# Designing a nanobody against peroxisomal trans-2-enoyl-CoA reductase

We start with a nanobody that meets its target, peroxisomal trans-2-enoyl-CoA reductase, mainly through the CDR3 loop.

Target: MKVDLYRTTVLLEEVGKVIAPGGVGVTISSQSGHWMKQLTPEEDEQLACTPTEELLKLTLLQPENIRDTLHAYQLAKRCNEKRVMAESVKWGEKGARVNSISPGIIVTPLAIDEFNGSRGDFYKNMFAKCPAGRPGTADEVANVAELLMSDKGAFITGADFLIDGRATASYFYGCLSQKH

Starting nanobody: QVQLVESGGGLVQAGDSLRLSCAASGRIFSIARMAWFRQAPGKEREFVAAIRWSSGRTYYADSVRGRFTISKDNAKNTVNLRMNSLKSEDTAIYYCAATDFLVIGGGHLELIYGYWGQGTQVTVSS

Numbering runs sequentially along each chain, without an antibody scheme. In CDR3, the backbones of L102, I104 and G105 hydrogen-bond to the backbones of target V26, V24 and A20, respectively. Binder F101 nestles among target L11, L12, V15, V26, T27 and W91, while binder L111 rests against target L11 and E14. From CDR1, F29 reaches target I106 and T108.

Every complex here is a computed model, and every binding outcome is a prediction, not a measurement. Each round mutates the working design, our best nanobody so far.

## 1. I104F, G105D and G114A

We make I104F, G105D and G114A in CDR3, and computed binding goes down. No reliable pose emerges. Binder I104 and G105 supplied backbone hydrogen bonds, so disturbing them is a plausible cause, though we cannot separate the mutations. The working design stands.

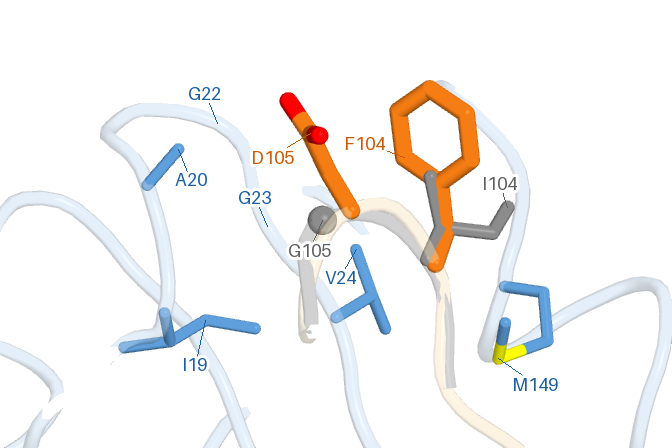
I104F and G105D near target A20, V24 and M149, with old side chains gray, new ones orange and target residues blue. In every panel, a dashed line is a polar contact in that particular model; the description keeps to bonds found in a majority of the models.

## 2. G114L

With G114L in CDR3, predicted affinity hardly moves. The glycine grazed target R7, and leucine now rests against it, apparently to little benefit. We keep glycine.

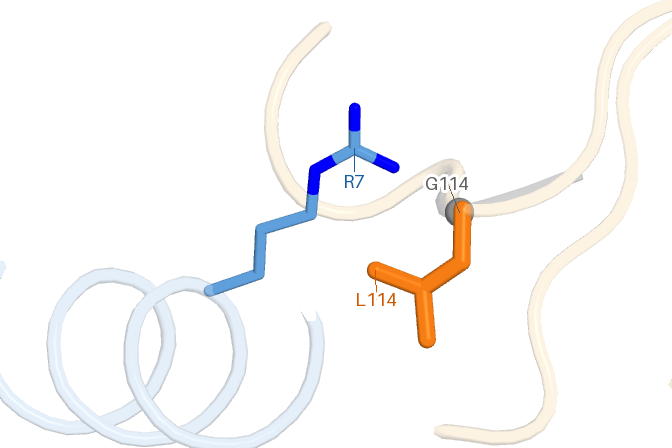
G114L beside target R7.

## 3. F101S, L111V and G114W

Combining F101S, L111V and G114W in CDR3 sends computed binding sharply down. The model finds no convincing placement. Small, polar serine is unlikely to fill the target's hydrophobic pocket as F101 did, but the other mutations may contribute. We discard all three.

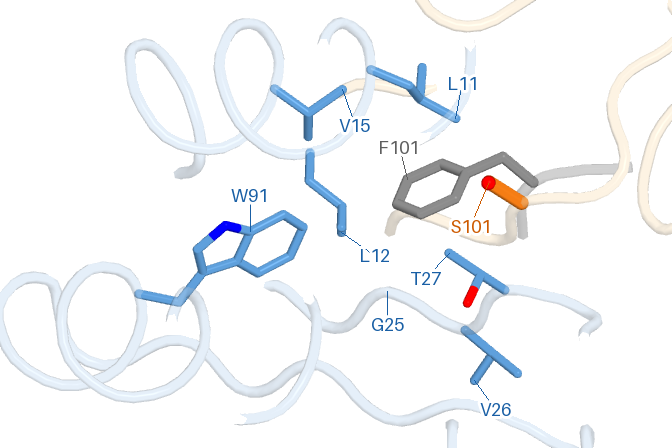
F101S amid target L11, L12, V15 and W91.

## 4. F29W

F29W, in CDR1, is expected to enhance affinity. The larger ring retains target I106 and trades T108 for P103 and V141, probably covering this nonpolar patch more fully. W29 enters the working design.

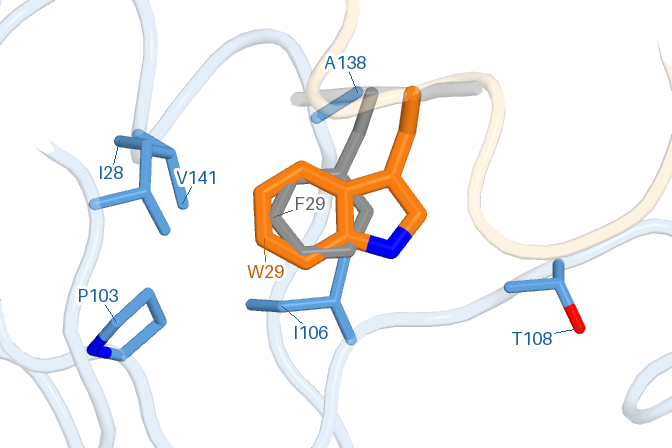
F29W with target P103, I106, T108 and V141.

## 5. S54Y, R57T and H108Y

Next come S54Y and R57T in CDR2 with H108Y in CDR3, and computed binding drops steeply. None of these positions had a steady contact, and only Y54 gains any, against target A138, V141 and A142.

The pose also shifts. Binder R27 forms a salt bridge with target D4, but binder W29 loses target P103, I106 and V141. The new contacts apparently fail to compensate, and we drop the set.

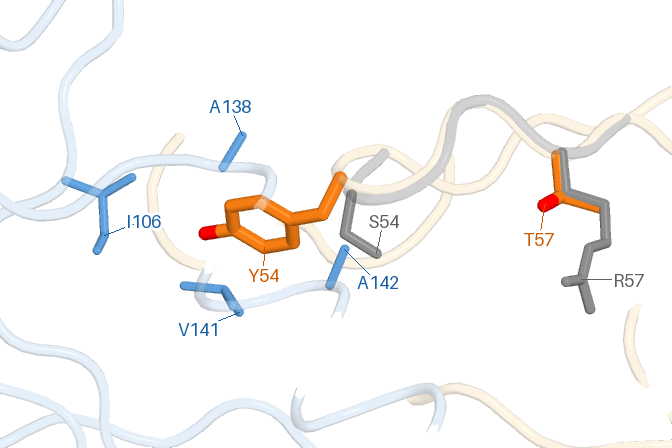
S54Y and R57T near target A138, V141 and A142, with the old binder overlaid on the new pose.

## 6. R27L, L111I and G114T

R27L in CDR1, with L111I and G114T in CDR3, leaves predicted binding about level. Leucine at 27 removes a positive charge near target K77 and lies against target T108 and L110. Binder I111 keeps target L11 but exchanges E14 for V10, while binder T114 only brushes target R7. Gains and losses may cancel, and nothing is carried forward.

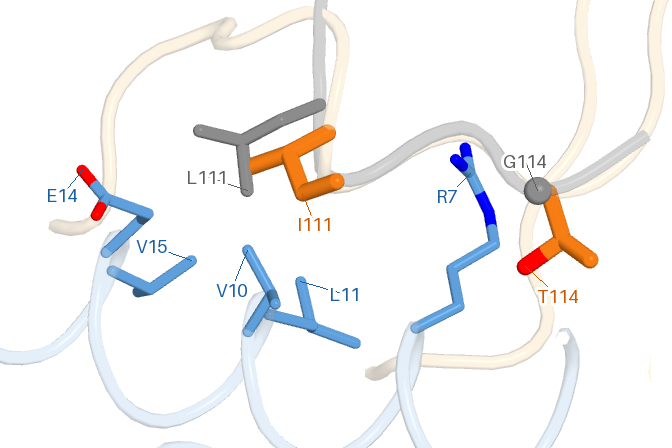
L111I and G114T along target R7, V10, L11 and E14.

## 7. G105A

G105A, in CDR3, is expected to reduce affinity greatly. The backbone hydrogen bond to target A20 disappears, and alanine merely skims target I19 and G23. Binder L102 and L109 also lose packing against target V26 and V15, respectively. Glycine can adopt backbone angles that other residues find costly, and this loop may need them. G105 stays.

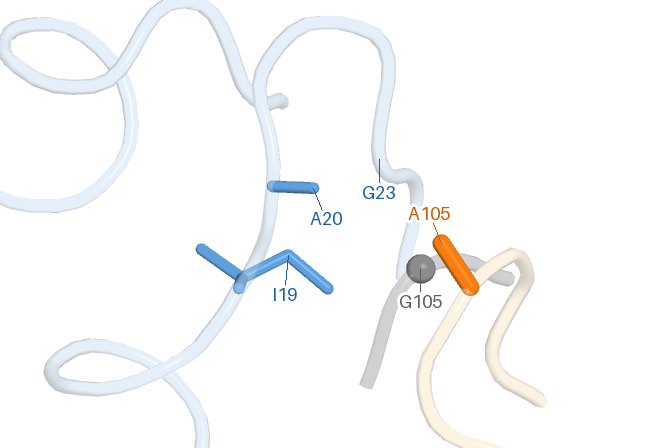
G105A beside target I19, A20 and G23.

## 8. I31Y, R33D and S54Y

We pair I31Y and R33D in CDR1 with S54Y in CDR2, and computed binding goes up. These positions previously had no lasting contact, and D33 still has none. Binder Y31 now covers target I28, A138, V141 and A142, while binder Y54 lies on target A142 and E146. Binder W29 gives up target P103 and V141.

Small alanines leave room for flat rings against a helix, which may explain the gain. Still, S54Y also appeared in round 5, and no single mutation can claim the credit. All three join the working design.

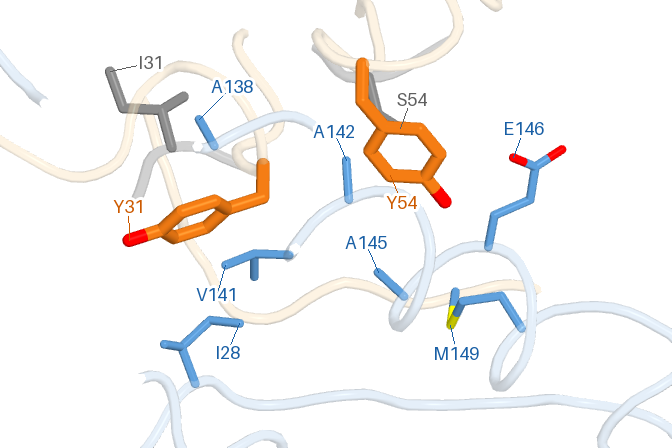
I31Y and S54Y against target I28, A138, V141, A142 and E146, with the old binder overlaid on the new pose.

## 9. L111I

Tried alone, L111I makes little difference to predicted affinity. This CDR3 side chain loses target E14 but holds L11, suggesting that the hydrophobic contact matters more. We retain leucine.

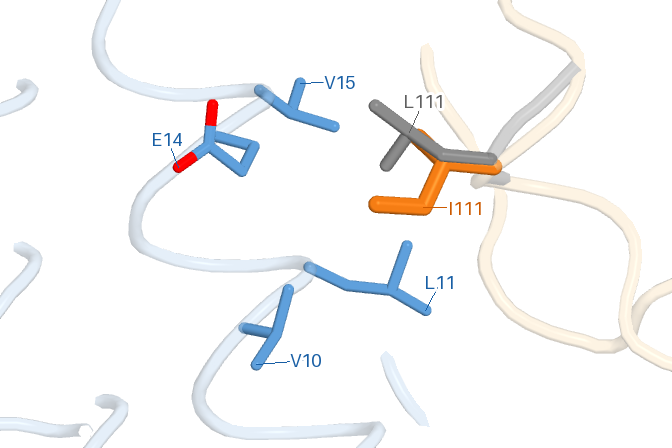
L111I next to target L11 and E14.

## 10. Y54H

After Y54H in CDR2, computed binding is essentially unchanged. Histidine preserves the packing on target A142 and E146 and adds a hydrogen bond to N143. Such a bond may do little more than replace one with water. Tyrosine remains.

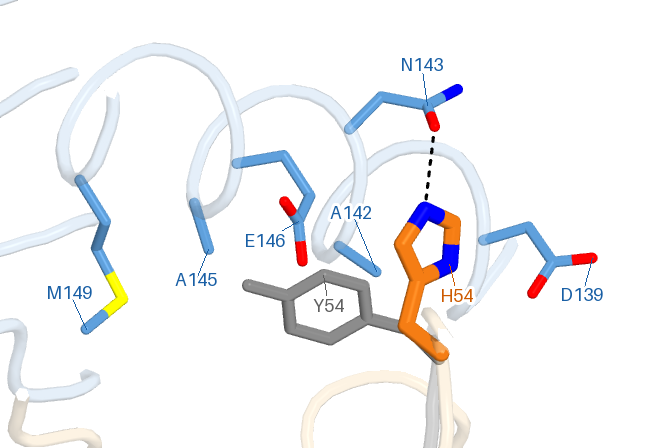
Y54H by target A142, N143 and E146.

## 11. G26N

For G26N in CDR1, the prediction is enhanced affinity. Glycine scarcely reached target P109, whereas asparagine sits against its ring. That added packing is a likely reason, and N26 goes into the working design.

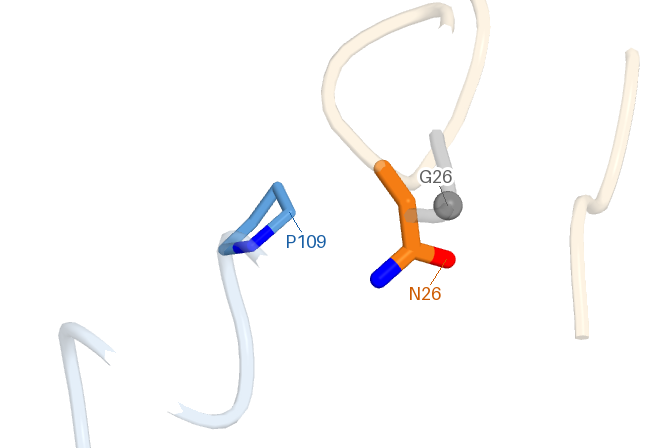
G26N at target P109, with the old binder overlaid on the new pose.

## 12. G105Y

G105Y, in CDR3, lowers computed binding. Tyrosine leans on target G22 and G23, but the hydrogen bond to A20 is lost. Binder L111 and I112 also let go of target E14 and V15, respectively. Small alanine and large tyrosine both break that bond, which suggests that backbone shape matters more than side-chain size. We keep G105.

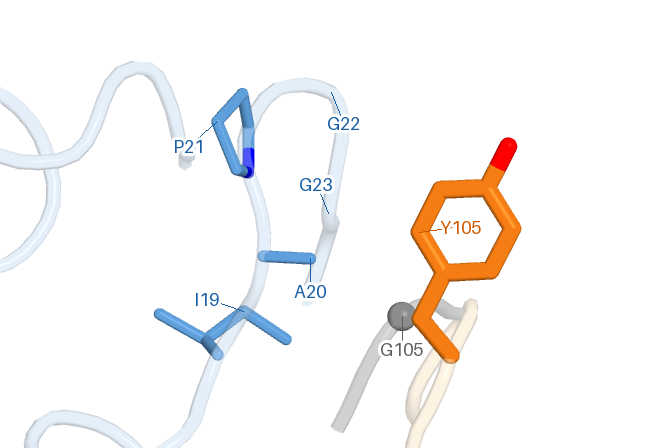
G105Y near target A20, G22 and G23.

## 13. S30L, Y54I and Y113W

Together, S30L in CDR1, Y54I in CDR2 and Y113W in CDR3 are expected to reduce affinity substantially. Binder S30 hydrogen-bonded to target D139; leucine contacts target T108 and A138 but has no hydroxyl to offer. Binder I54 keeps target A142 but loses E146, and binder W113 loses a faint contact with target R7. Binder Y31 also slips off target A142. These losses may add up, and we keep none of the mutations.

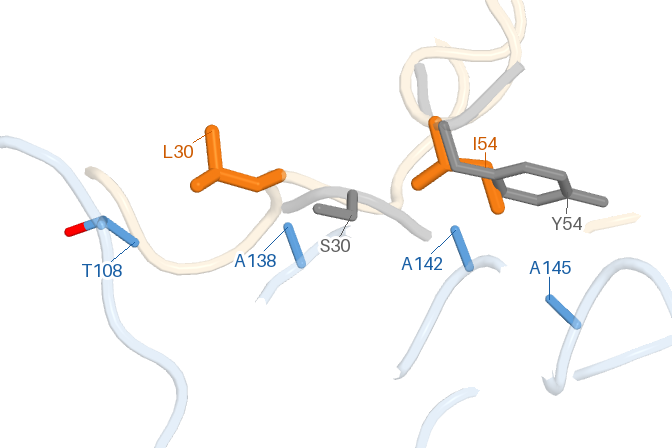
S30L and Y54I near target T108, A138 and A142, with the old binder overlaid on the new pose.

## 14. Y54L, L102S and Y113R

With Y54L in CDR2, plus L102S and Y113R in CDR3, computed binding falls a long way. There is no trustworthy pose to inspect. Serine may leave target M149 poorly covered, arginine may repel target R7, and leucine removes the ring from target A142 and E146. We cannot say which matters, and the working design is unchanged.

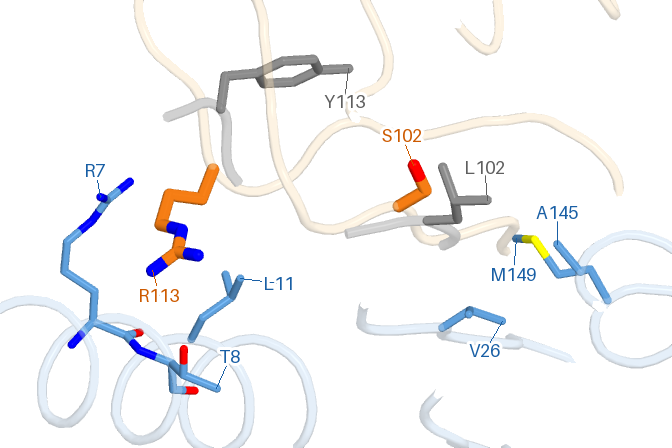
L102S and Y113R near target R7, V26 and M149.

## 15. F101I

F101I, in CDR3, brings a large drop in predicted affinity. Phenylalanine reached target L11, L12, V15, T27 and W91; isoleucine holds only T27. Binder S30 also loses target A138 and D139. Hydrophobicity alone seems insufficient, and the pocket probably needs the ring's reach and shape. F101 stays.

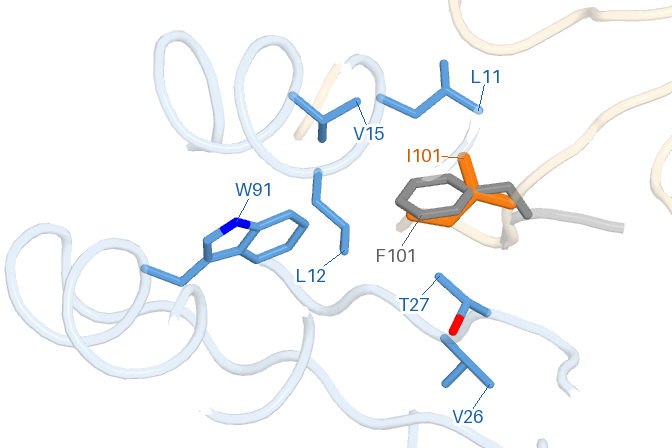
F101I among target L11, L12, V15, T27 and W91.

## 16. E110F

E110F, in CDR3, has no appreciable effect on computed binding. Neither side chain engages the target steadily, so the ring presumably has nothing to cover. Binder F101 loses target W91 at no evident cost. We leave E110 in place.

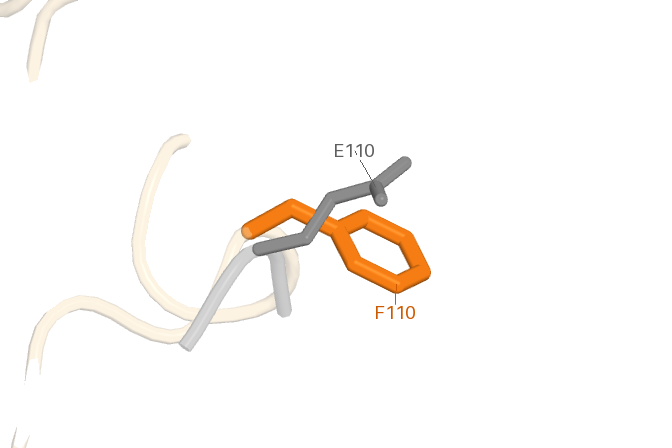
E110F, with no target residue close enough to draw.

## What the target wants

The best design carries G26N, F29W, I31Y, R33D and S54Y, and is expected to bind far more strongly than the starting nanobody.

Final nanobody: QVQLVESGGGLVQAGDSLRLSCAASNRIWSYADMAWFRQAPGKEREFVAAIRWYSGRTYYADSVRGRFTISKDNAKNTVNLRMNSLKSEDTAIYYCAATDFLVIGGGHLELIYGYWGQGTQVTVSS

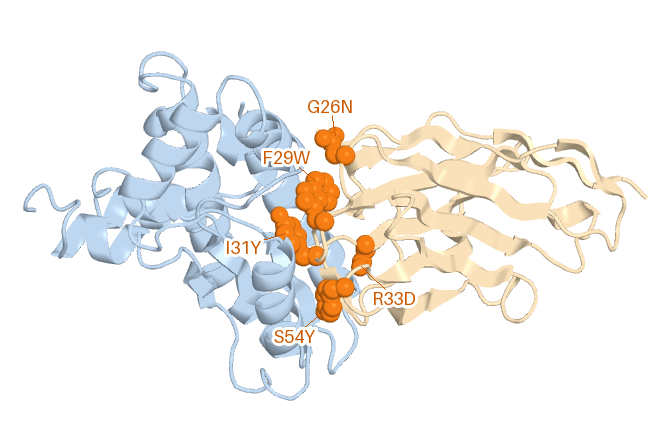
The final complex, target pale blue and binder pale orange, with side chains changed from the start as orange spheres.

The predictions favor preserving the CDR3 core: phenylalanine at 101 for the pocket around target L11 and V15, glycine at 105 for the backbone bond to target A20, and hydrophobic L102 and I104, which pair with the target's strand and cover its M149. At binder 111, either leucine or isoleucine serves against target L11.

Around that core, the models favor asparagine at 26 against target P109, a hydrogen-bonding serine at 30 for target D139, and rings along the target helix bearing A138 and A142: tyrosine at 31, and tyrosine or histidine at 54. The evidence for 30 and 31, as for 102 and 104, comes from contacts and combined mutations. Tryptophan at 29 improves predicted binding when introduced, although it is not among the final design's main contacts.

The predictions argue against shrinking F101, replacing G105, or accepting new contacts that displace established ones. Extra hydrophobic bulk at binder 110 or 114 offers no computed gain.